# Antibody variants against a PKD domain-containing protein

The target is a PKD domain-containing protein from an Acidobacteriota bacterium.

Target sequence: MRHSWPPTGSIDSPSGNVMILAGQSVSFSGSGTDPDGAITAYSWSFPGGEPESSNVAMPGEVTYSTPGTFVATFTVSDDAGITDPTPPTRAIIVLPVPCLILCNPF

Starting antibody Fv, numbered sequentially along each chain: VH: EVQLQQSGAELVKPGASVKLSCTSSGFTFTTRYLQWVKQRPEEGLEWIGRIDLSSGKTKYDPKFQGKATITVDTSSNTAYLQLNSLTSEDTALYYCTRYLLGKHGIFQYWGQGTLVTVSA VL: DIQMTQSPASLSASVGETVTITCRASGNVDYYLSWFQQKQGKSPQLLVYSLFFLADGVPSRFSGSGSGTQYSLKINSLQPEDFGTYYCQHLESDPYTFGGGTKLEIK

Folding the sequences together gives this model.
Amino acid sequence: MRHSWPPTGSIDSPSGNVMILAGQSVSFSGSGTDPDGAITAYSWSFPGGEPESSNVAMPGEVTYSTPGTFVATFTVSDDAGITDPTPPTRAIIVLPVPCLILCNPF
Amino acid sequence: EVQLQQSGAELVKPGASVKLSCTSSGFTFTTRYLQWVKQRPEEGLEWIGRIDLSSGKTKYDPKFQGKATITVDTSSNTAYLQLNSLTSEDTALYYCTRYLLGKHGIFQYWGQGTLVTVSA
Amino acid sequence: DIQMTQSPASLSASVGETVTITCRASGNVDYYLSWFQQKQGKSPQLLVYSLFFLADGVPSRFSGSGSGTQYSLKINSLQPEDFGTYYCQHLESDPYTFGGGTKLEIK
């Protein structure tokens, strides 16, 4: 069977870009649609996160221990092997914890 | 339940000393620091200092150097604030406070406050 | 040492209005800034931490902003329970000084 349209992914959680403190987690969930087929594969990339990737639509929590700005990406593929050409993303801005709150190690 | 329980109100004479206590109970997930904060009647908050609960090391606002001494007894999870050479300027409500870092945010716990009244 | 200058010292506003309280730091505190709410007869409560983050249970009508030495707490659609005194505090380095406070009175 041949498709003429690619699938489309959507990041349902978080609903937008987020800011967190180092050591905190973000809960991810996604969904996909295909106008003339079915979604058969999911791919998450979580640079800077633990875990760094997932192959399920609802991976749950990803922990970020290192300060920085990281881009999470959610990619879906259909039963014809066609991949979303414009995968959705979320920026995860991870800030250092203030020393008065948590001051490692001295 | 995480709690900071402070000792009761003190009525003391000028020139005396007083020692206030703050006992932690609850979670095993704690930050290293406990802080003391002063609030005189009808006035704002003043940071007194902090203690590293693991090492006993302290830092003070220069305004409280020599006035305040912060200590800890780790076996009882109790921090202390000693105030020396009391004057009417030391009449205030004194709070202890600690942070707790969670996976989805921070929490800050405050004691209920201890009123110290310095009166002749 | 970094000093925090908070303004206004007092503010009256009606329910439904939007208010802004400011703190100016004598040196750069980056995002190491917290806001507290204290209601009459109660301990202070953390409202905003690390400049942007709302403490648990704080309604989204509160927001923090700023950079460098200028910082603001904004309260949209003021509610009767927002009455009280607001303080900023920097967490950049010892001593961790507070602003002088802003007493918010609801008309």

Every structure here is computed, and every statement about binding comes from a prediction of the interface, not a measurement.

## CDR-H3 and the light-chain tyrosines

The first variant mutates heavy-chain K to Y at position 103, where lysine makes a salt bridge with target E61 and a backbone hydrogen bond with S25. It is predicted to associate about as readily as the template, the best design so far, which stays unchanged. Tyrosine keeps the backbone bond and rests against T63, so the salt bridge seems replaceable.

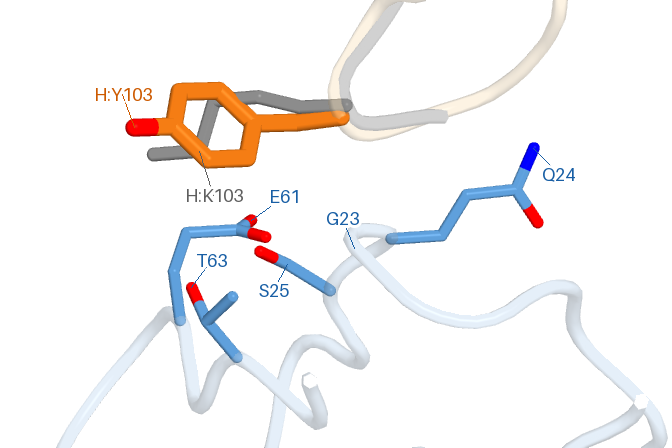
Heavy-chain K to Y at position 103 near target S25, E61 and T63, with the old side chain gray, the new one orange and target residues blue. In every panel, a dashed line is a polar contact in that particular model; the text follows the consensus of the predictions, so the two can differ.

The next variant pairs heavy-chain H to K at position 104 with light-chain Y to F at position 31. H104 hydrogen-bonds to target E61, and Y31 lies against L95 and P96. As a result, predicted affinity roughly holds, and the template stays. Lysine forms a salt bridge with E61 and phenylalanine keeps the tyrosine's contacts, so both plausibly do the old jobs.

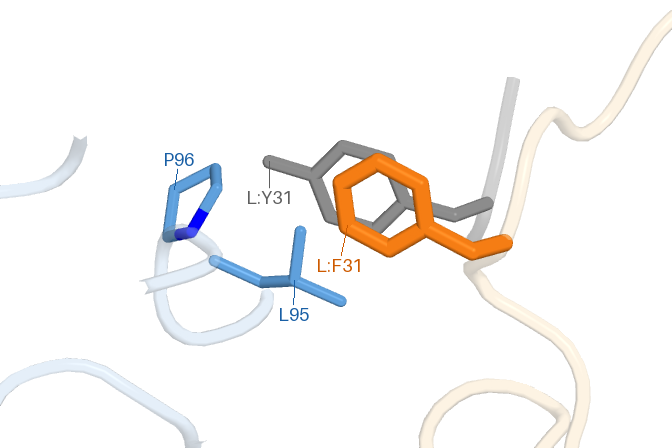
Light-chain Y to F at position 31, beside target L95 and P96.

Two light-chain mutations follow: Y to N at position 49, a framework site touching target L21, and Y to K at position 96, touching L100. Modelled engagement is reduced, and the pair is dropped. No reliable placement emerges for this variant, though polar side chains are probably poor partners for these leucines.

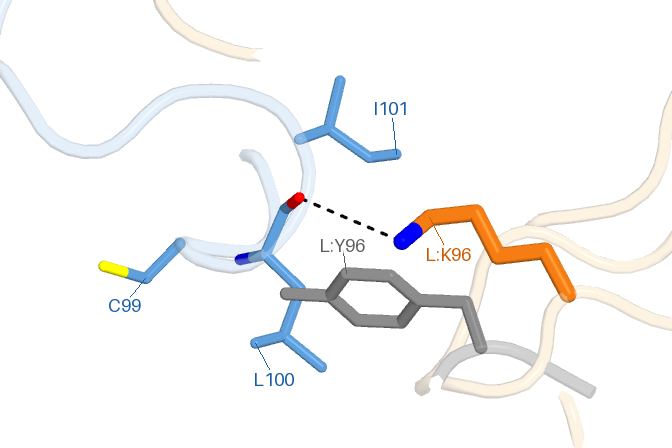
Light-chain Y to K at position 96, near target C99, L100 and I101.

Heavy-chain Y to F at position 99 and H to T at position 104 join light-chain Y to I at position 31. The old residues meet target L100 and I101, E61, and L95 and P96, respectively. After these mutations, predicted affinity is lower, and none is kept. The modelled complex is again too uncertain for contacts to explain why.

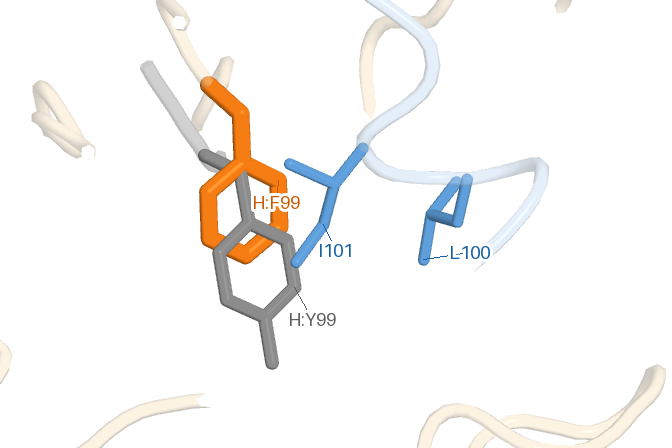
Heavy-chain Y to F at position 99, beside target L100 and I101.

## Around target L21, Q24 and L100

One variant introduces phenylalanine throughout: heavy-chain L to F at position 101, and light-chain Y to F at positions 32 and 49. The old residues touch target L102, P98 and L21, respectively. Against the template, it likely wins on predicted binding, and it becomes the new template.

Heavy-chain F101 now spans target L21, Q24, V97, I101 and L102. Light-chain F49 adds P98 and I101, while F32 stays on P98. Heavy-chain G102 gains a backbone hydrogen bond to Q24, although R32 loses its bond to the C103 backbone. Fuller coverage of a hydrophobic patch probably helps, but no single mutation can take the credit.

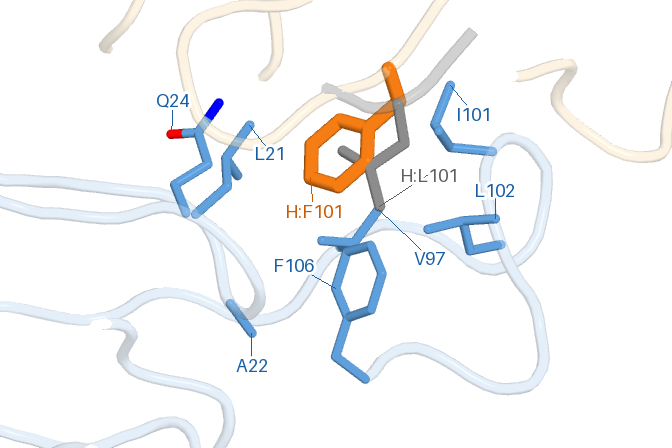
Heavy-chain L to F at position 101, among target L21, Q24, V97, I101 and L102.

Next come heavy-chain Y to Q at position 33 and G to T at position 105. Y33 contacts target L100 and C103, while G105 only grazes Q24. Taken together, they appear to favor binding in the model, and both enter the template. Glutamine keeps L100 and trades C103 for P105, T105 still only grazes Q24, and heavy-chain H104 settles against S25. These small shifts leave the cause unclear.

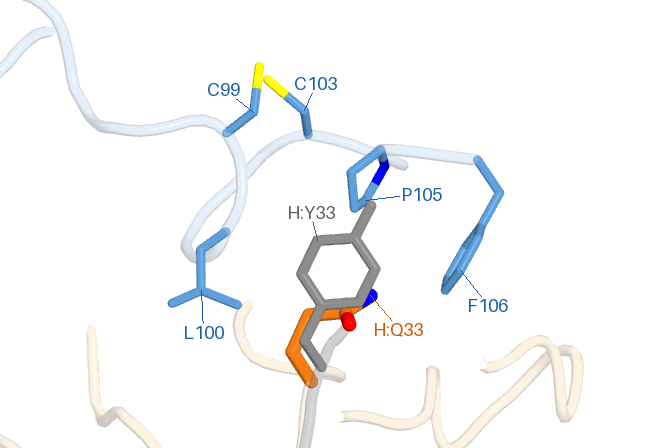
Heavy-chain Y to Q at position 33, near target L100, C103 and P105.

Heavy-chain G to T at position 102 alters a residue whose backbone hydrogen-bonds to target Q24. This variant is predicted to associate more readily and becomes the template. The bond persists, and heavy-chain H104 shifts its packing from S25 to E61. Threonine adds no contact of its own, but is less flexible than glycine and may steady the loop.

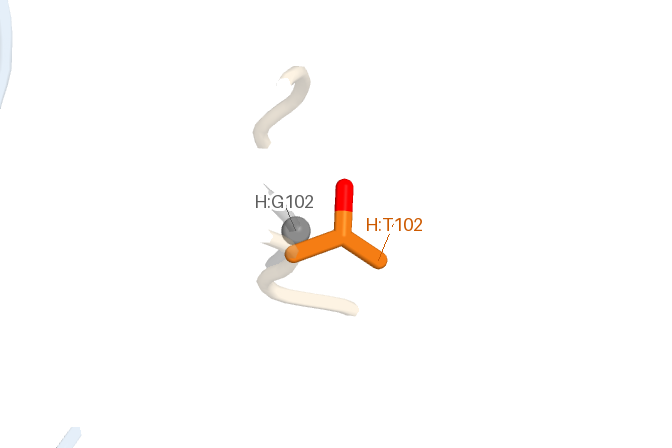
Heavy-chain G to T at position 102, with no target residue close enough to be drawn.

Heavy-chain K to F at position 57 is combined with light-chain F to Y at position 49 and S to W at position 50. K57 touches target F106, F49 covers L21, P98 and I101, and S50 brushes P98. As a result, computed affinity decreases, and the set is discarded. W50 reaches L21, V97 and P98 and hydrogen-bonds to the P96 backbone, but Y49 retains only L21 and F57 has no stable partner. The tryptophan's gains may not repay those losses.

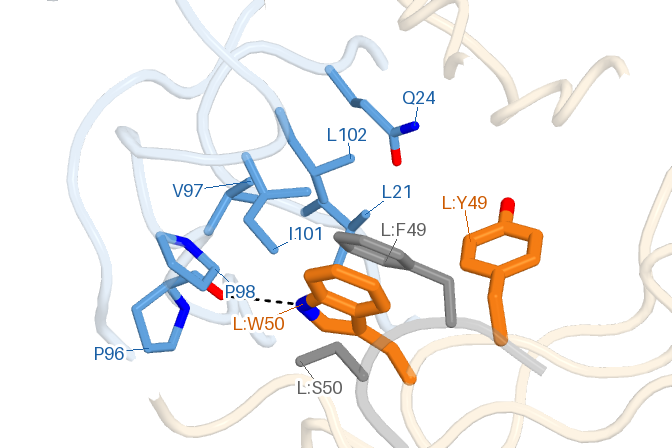
Light-chain S to W at position 50 and F to Y at position 49, near target L21, P96, V97, P98 and I101.

Heavy-chain F to W at position 101 enlarges the ring lying among target L21, Q24, V97, I101 and L102. Predicted engagement is sharply reduced, so phenylalanine stays. Tryptophan touches only G23 and I101, suggesting that it is too bulky to sit where phenylalanine does.

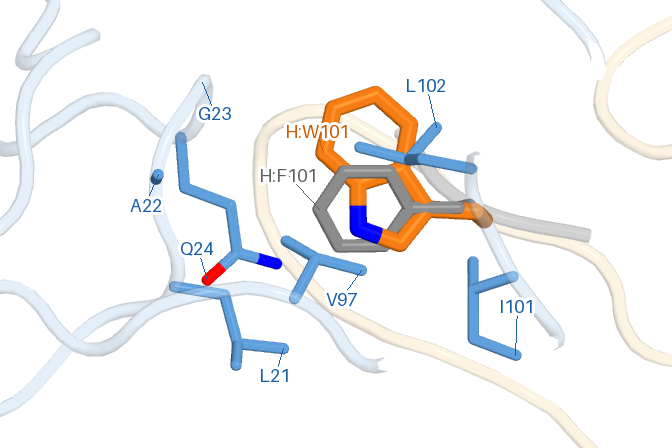
Heavy-chain F to W at position 101, near target L21, G23, V97, I101 and L102.

The same heavy-chain site takes F to T at position 101, alongside light-chain F to L at position 53, whose ring covers target M19, I20, L21 and L95. After these mutations, expected affinity is lower, and the template stands. L53 keeps all but I20, whereas T101 merely skims I101. The vacated hydrophobic patch is the likelier cause.

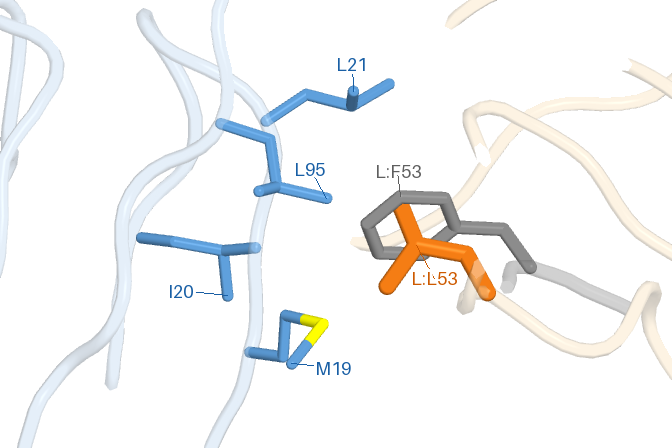
Light-chain F to L at position 53, beside target M19, I20, L21 and L95.

Heavy-chain Q to N at position 35 accompanies light-chain F to S at position 53 and Y to R at position 96. Q35 and Y96 both touch target L100, and F53 covers M19 through L21 and L95. Against the template, this variant likely loses on predicted binding by a wide margin and is set aside. N35 falls short of the target, and S53 keeps only L21. R96 still meets L100, but heavy-chain Q33 and Y99 stop packing against it. Thinner coverage of both patches may be responsible.

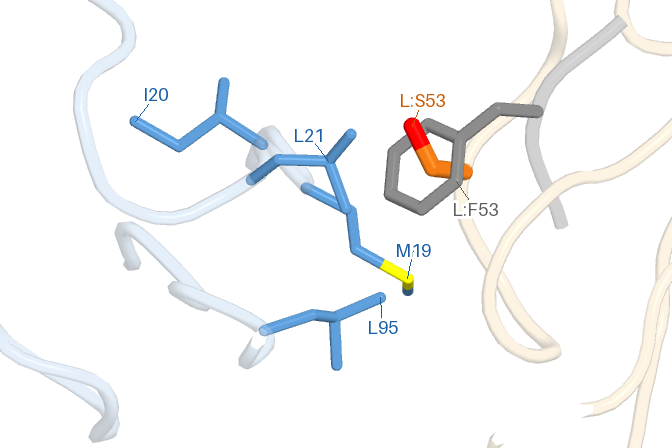
Light-chain F to S at position 53, near target M19, I20, L21 and L95.

## CDR-H2, CDR-L2 and their neighbors

Heavy-chain R to Y at position 50 comes with T to V at position 58. R50 lies against target P105 and F106, and T58 brushes F106. Together they appear binding-neutral in the model, leaving the template unchanged. V58 makes no lasting contact, and Y50 touches L100 instead of the target's tail, possibly an even trade.

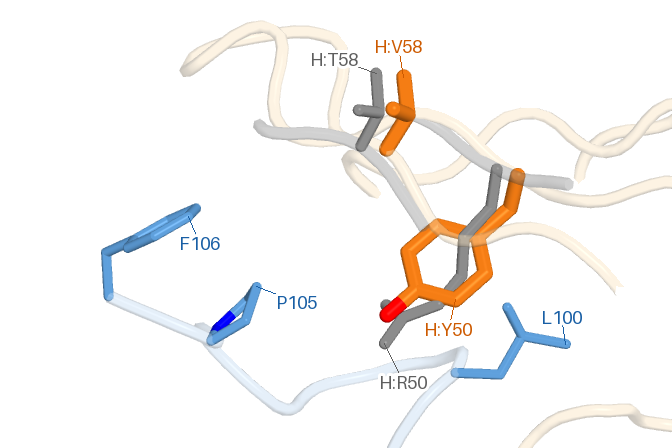
Heavy-chain R to Y at position 50 and T to V at position 58, near target L100, P105 and F106.

Another variant combines heavy-chain T to S at position 58, at the edge of target F106, with light-chain F to K at position 53, over M19, I20, L21 and L95. It is predicted to associate more readily and takes over as the template.

K53 hydrogen-bonds to the M19 backbone while staying against L21, a dual role suited to lysine's amine and long carbon chain. S58 remains marginal. Elsewhere, heavy-chain D52 gains F106, T105 makes a backbone bond to Q24, and light-chain F32 gains V97, while heavy-chain Q35 and Y99 leave L100. The lysine is a plausible contributor, but is not tested alone.

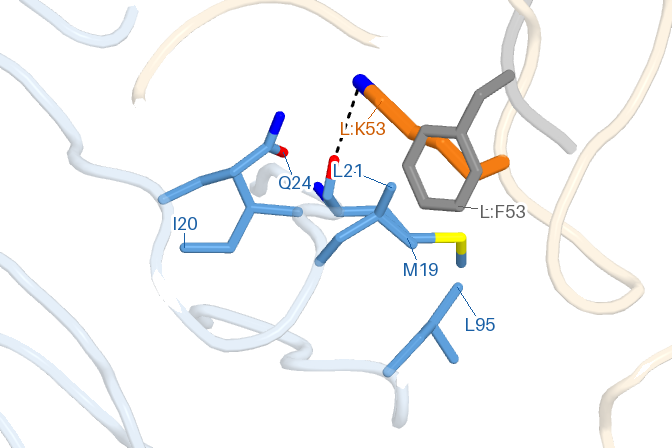
Light-chain F to K at position 53, beside target M19, I20, L21 and L95.

Heavy-chain K to V at position 57 joins light-chain S to Y at position 50 and L to I at position 91. K57 touches target F106 and L91 touches P98, while S50 now contacts L95 and hydrogen-bonds to the P96 backbone. As a result, predicted affinity decreases steeply, and none is carried forward. V57 moves to P105, I91 adds L100, and Y50 covers L21, L95 and P98 without the hydrogen bond. Light-chain Y31 and F32 both lose P96, suggesting that the larger residue at position 50 displaces its neighbors.

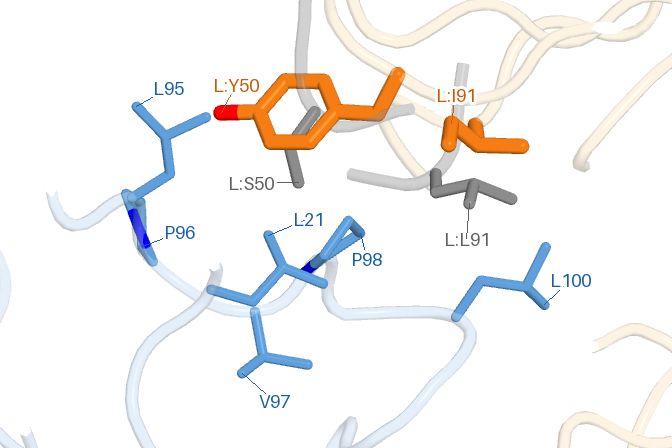
Light-chain S to Y at position 50 and L to I at position 91, near target L21, L95, P96, P98 and L100.

Heavy-chain D to V at position 52 replaces an aspartate resting against target F106. Modelled engagement is greatly reduced, so aspartate stays. Valine touches P105 instead. New heavy-chain contacts form around L100, but the light chain loses contacts along L95 to V97, including the bond from S50 to P96. The branched, nonpolar residue may shift how the whole antibody sits.

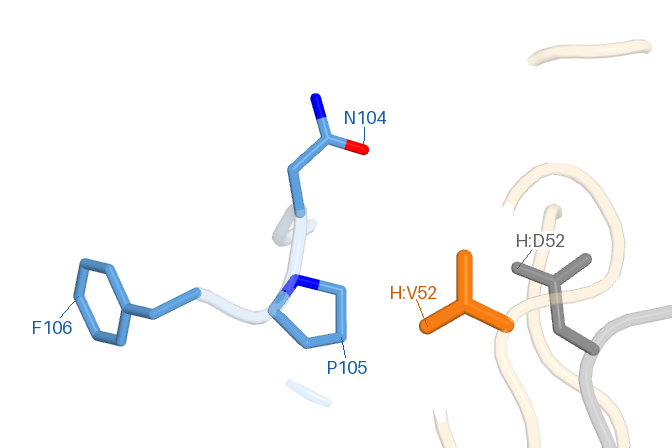
Heavy-chain D to V at position 52, near target N104, P105 and F106.

Heavy-chain R to K at position 32 is paired with F to L at position 101. R32 now only skims target N104, while F101 fills the patch from L21 to L102. After these mutations, computed affinity is lower, and both are dropped. K32 has no steady partner and L101 reaches only I101 and L102, again suggesting that phenylalanine fits best.

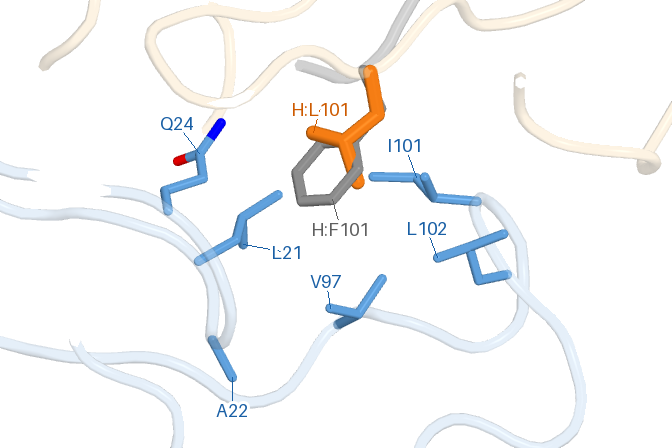
Heavy-chain F to L at position 101, among target L21, Q24, V97, I101 and L102.

Heavy-chain T to D at position 105 comes with light-chain S to M at position 50. T105 makes a backbone hydrogen bond to target Q24, and S50 touches L95 and bonds to the P96 backbone. Against the template, the pair likely loses on predicted binding and is not kept. M50 covers L21, L95 and P98, but both hydrogen bonds disappear, and heavy-chain R50 and D52 release F106. Any of these losses could outweigh the added packing.

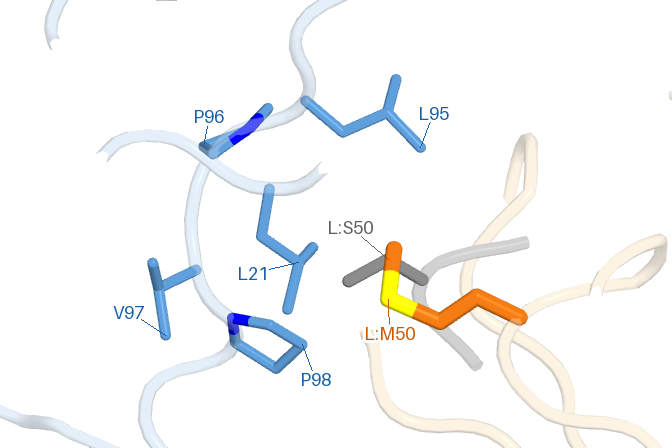
Light-chain S to M at position 50, near target L21, L95, P96 and P98.

## What this target wants from a binder

The best design is the template that acquired heavy-chain S58 and light-chain K53. It also carries heavy-chain Q33, F101, T102 and T105 and light-chain F32 and F49. It has a confidently modelled interface and is predicted to bind far better than the starting antibody.

Final sequence: VH: EVQLQQSGAELVKPGASVKLSCTSSGFTFTTRQLQWVKQRPEEGLEWIGRIDLSSGKSKYDPKFQGKATITVDTSSNTAYLQLNSLTSEDTALYYCTRYLFTKHTIFQYWGQGTLVTVSA VL: DIQMTQSPASLSASVGETVTITCRASGNVDYFLSWFQQKQGKSPQLLVFSLFKLADGVPSRFSGSGSGTQYSLKINSLQPEDFGTYYCQHLESDPYTFGGGTKLEIK

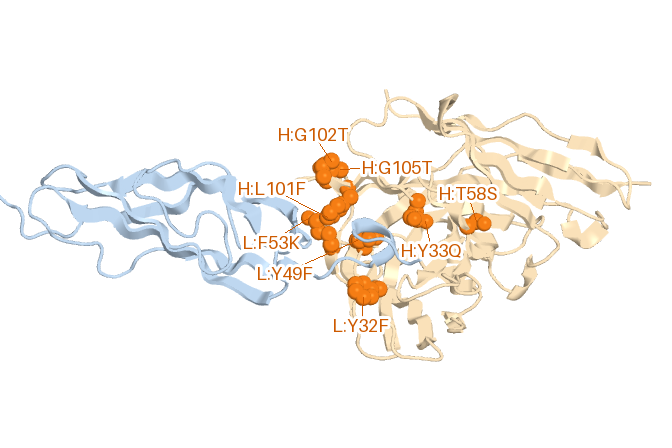
The whole final complex, with the target pale blue, the binder pale orange and side chains that differ from the start as orange spheres.

The predictions favor closely fitting hydrophobic side chains over target L21 and the stretch from L95 to L102. Phenylalanine suits heavy-chain position 101, supported by light-chain Y31, F32, F49 and Y96. Around this core, they favor backbone hydrogen bonds from heavy-chain T102, K103 and T105 to target Q24 and S25, and bonds from light-chain S50 and K53 to the P96 and M19 backbones. Polar heavy-chain residues, particularly D52, suit the region around target F106, while salt bridges to E61 show no clear advantage.

The clearest things to avoid are tryptophan at heavy-chain position 101 and valine at heavy-chain position 52, each predicted to be very costly alone. The predictions also disfavor smaller residues at heavy-chain position 101, replacing heavy-chain K57 with a hydrophobic residue, bulk at light-chain position 50 and positive charge at light-chain position 96, though these appear only alongside other mutations.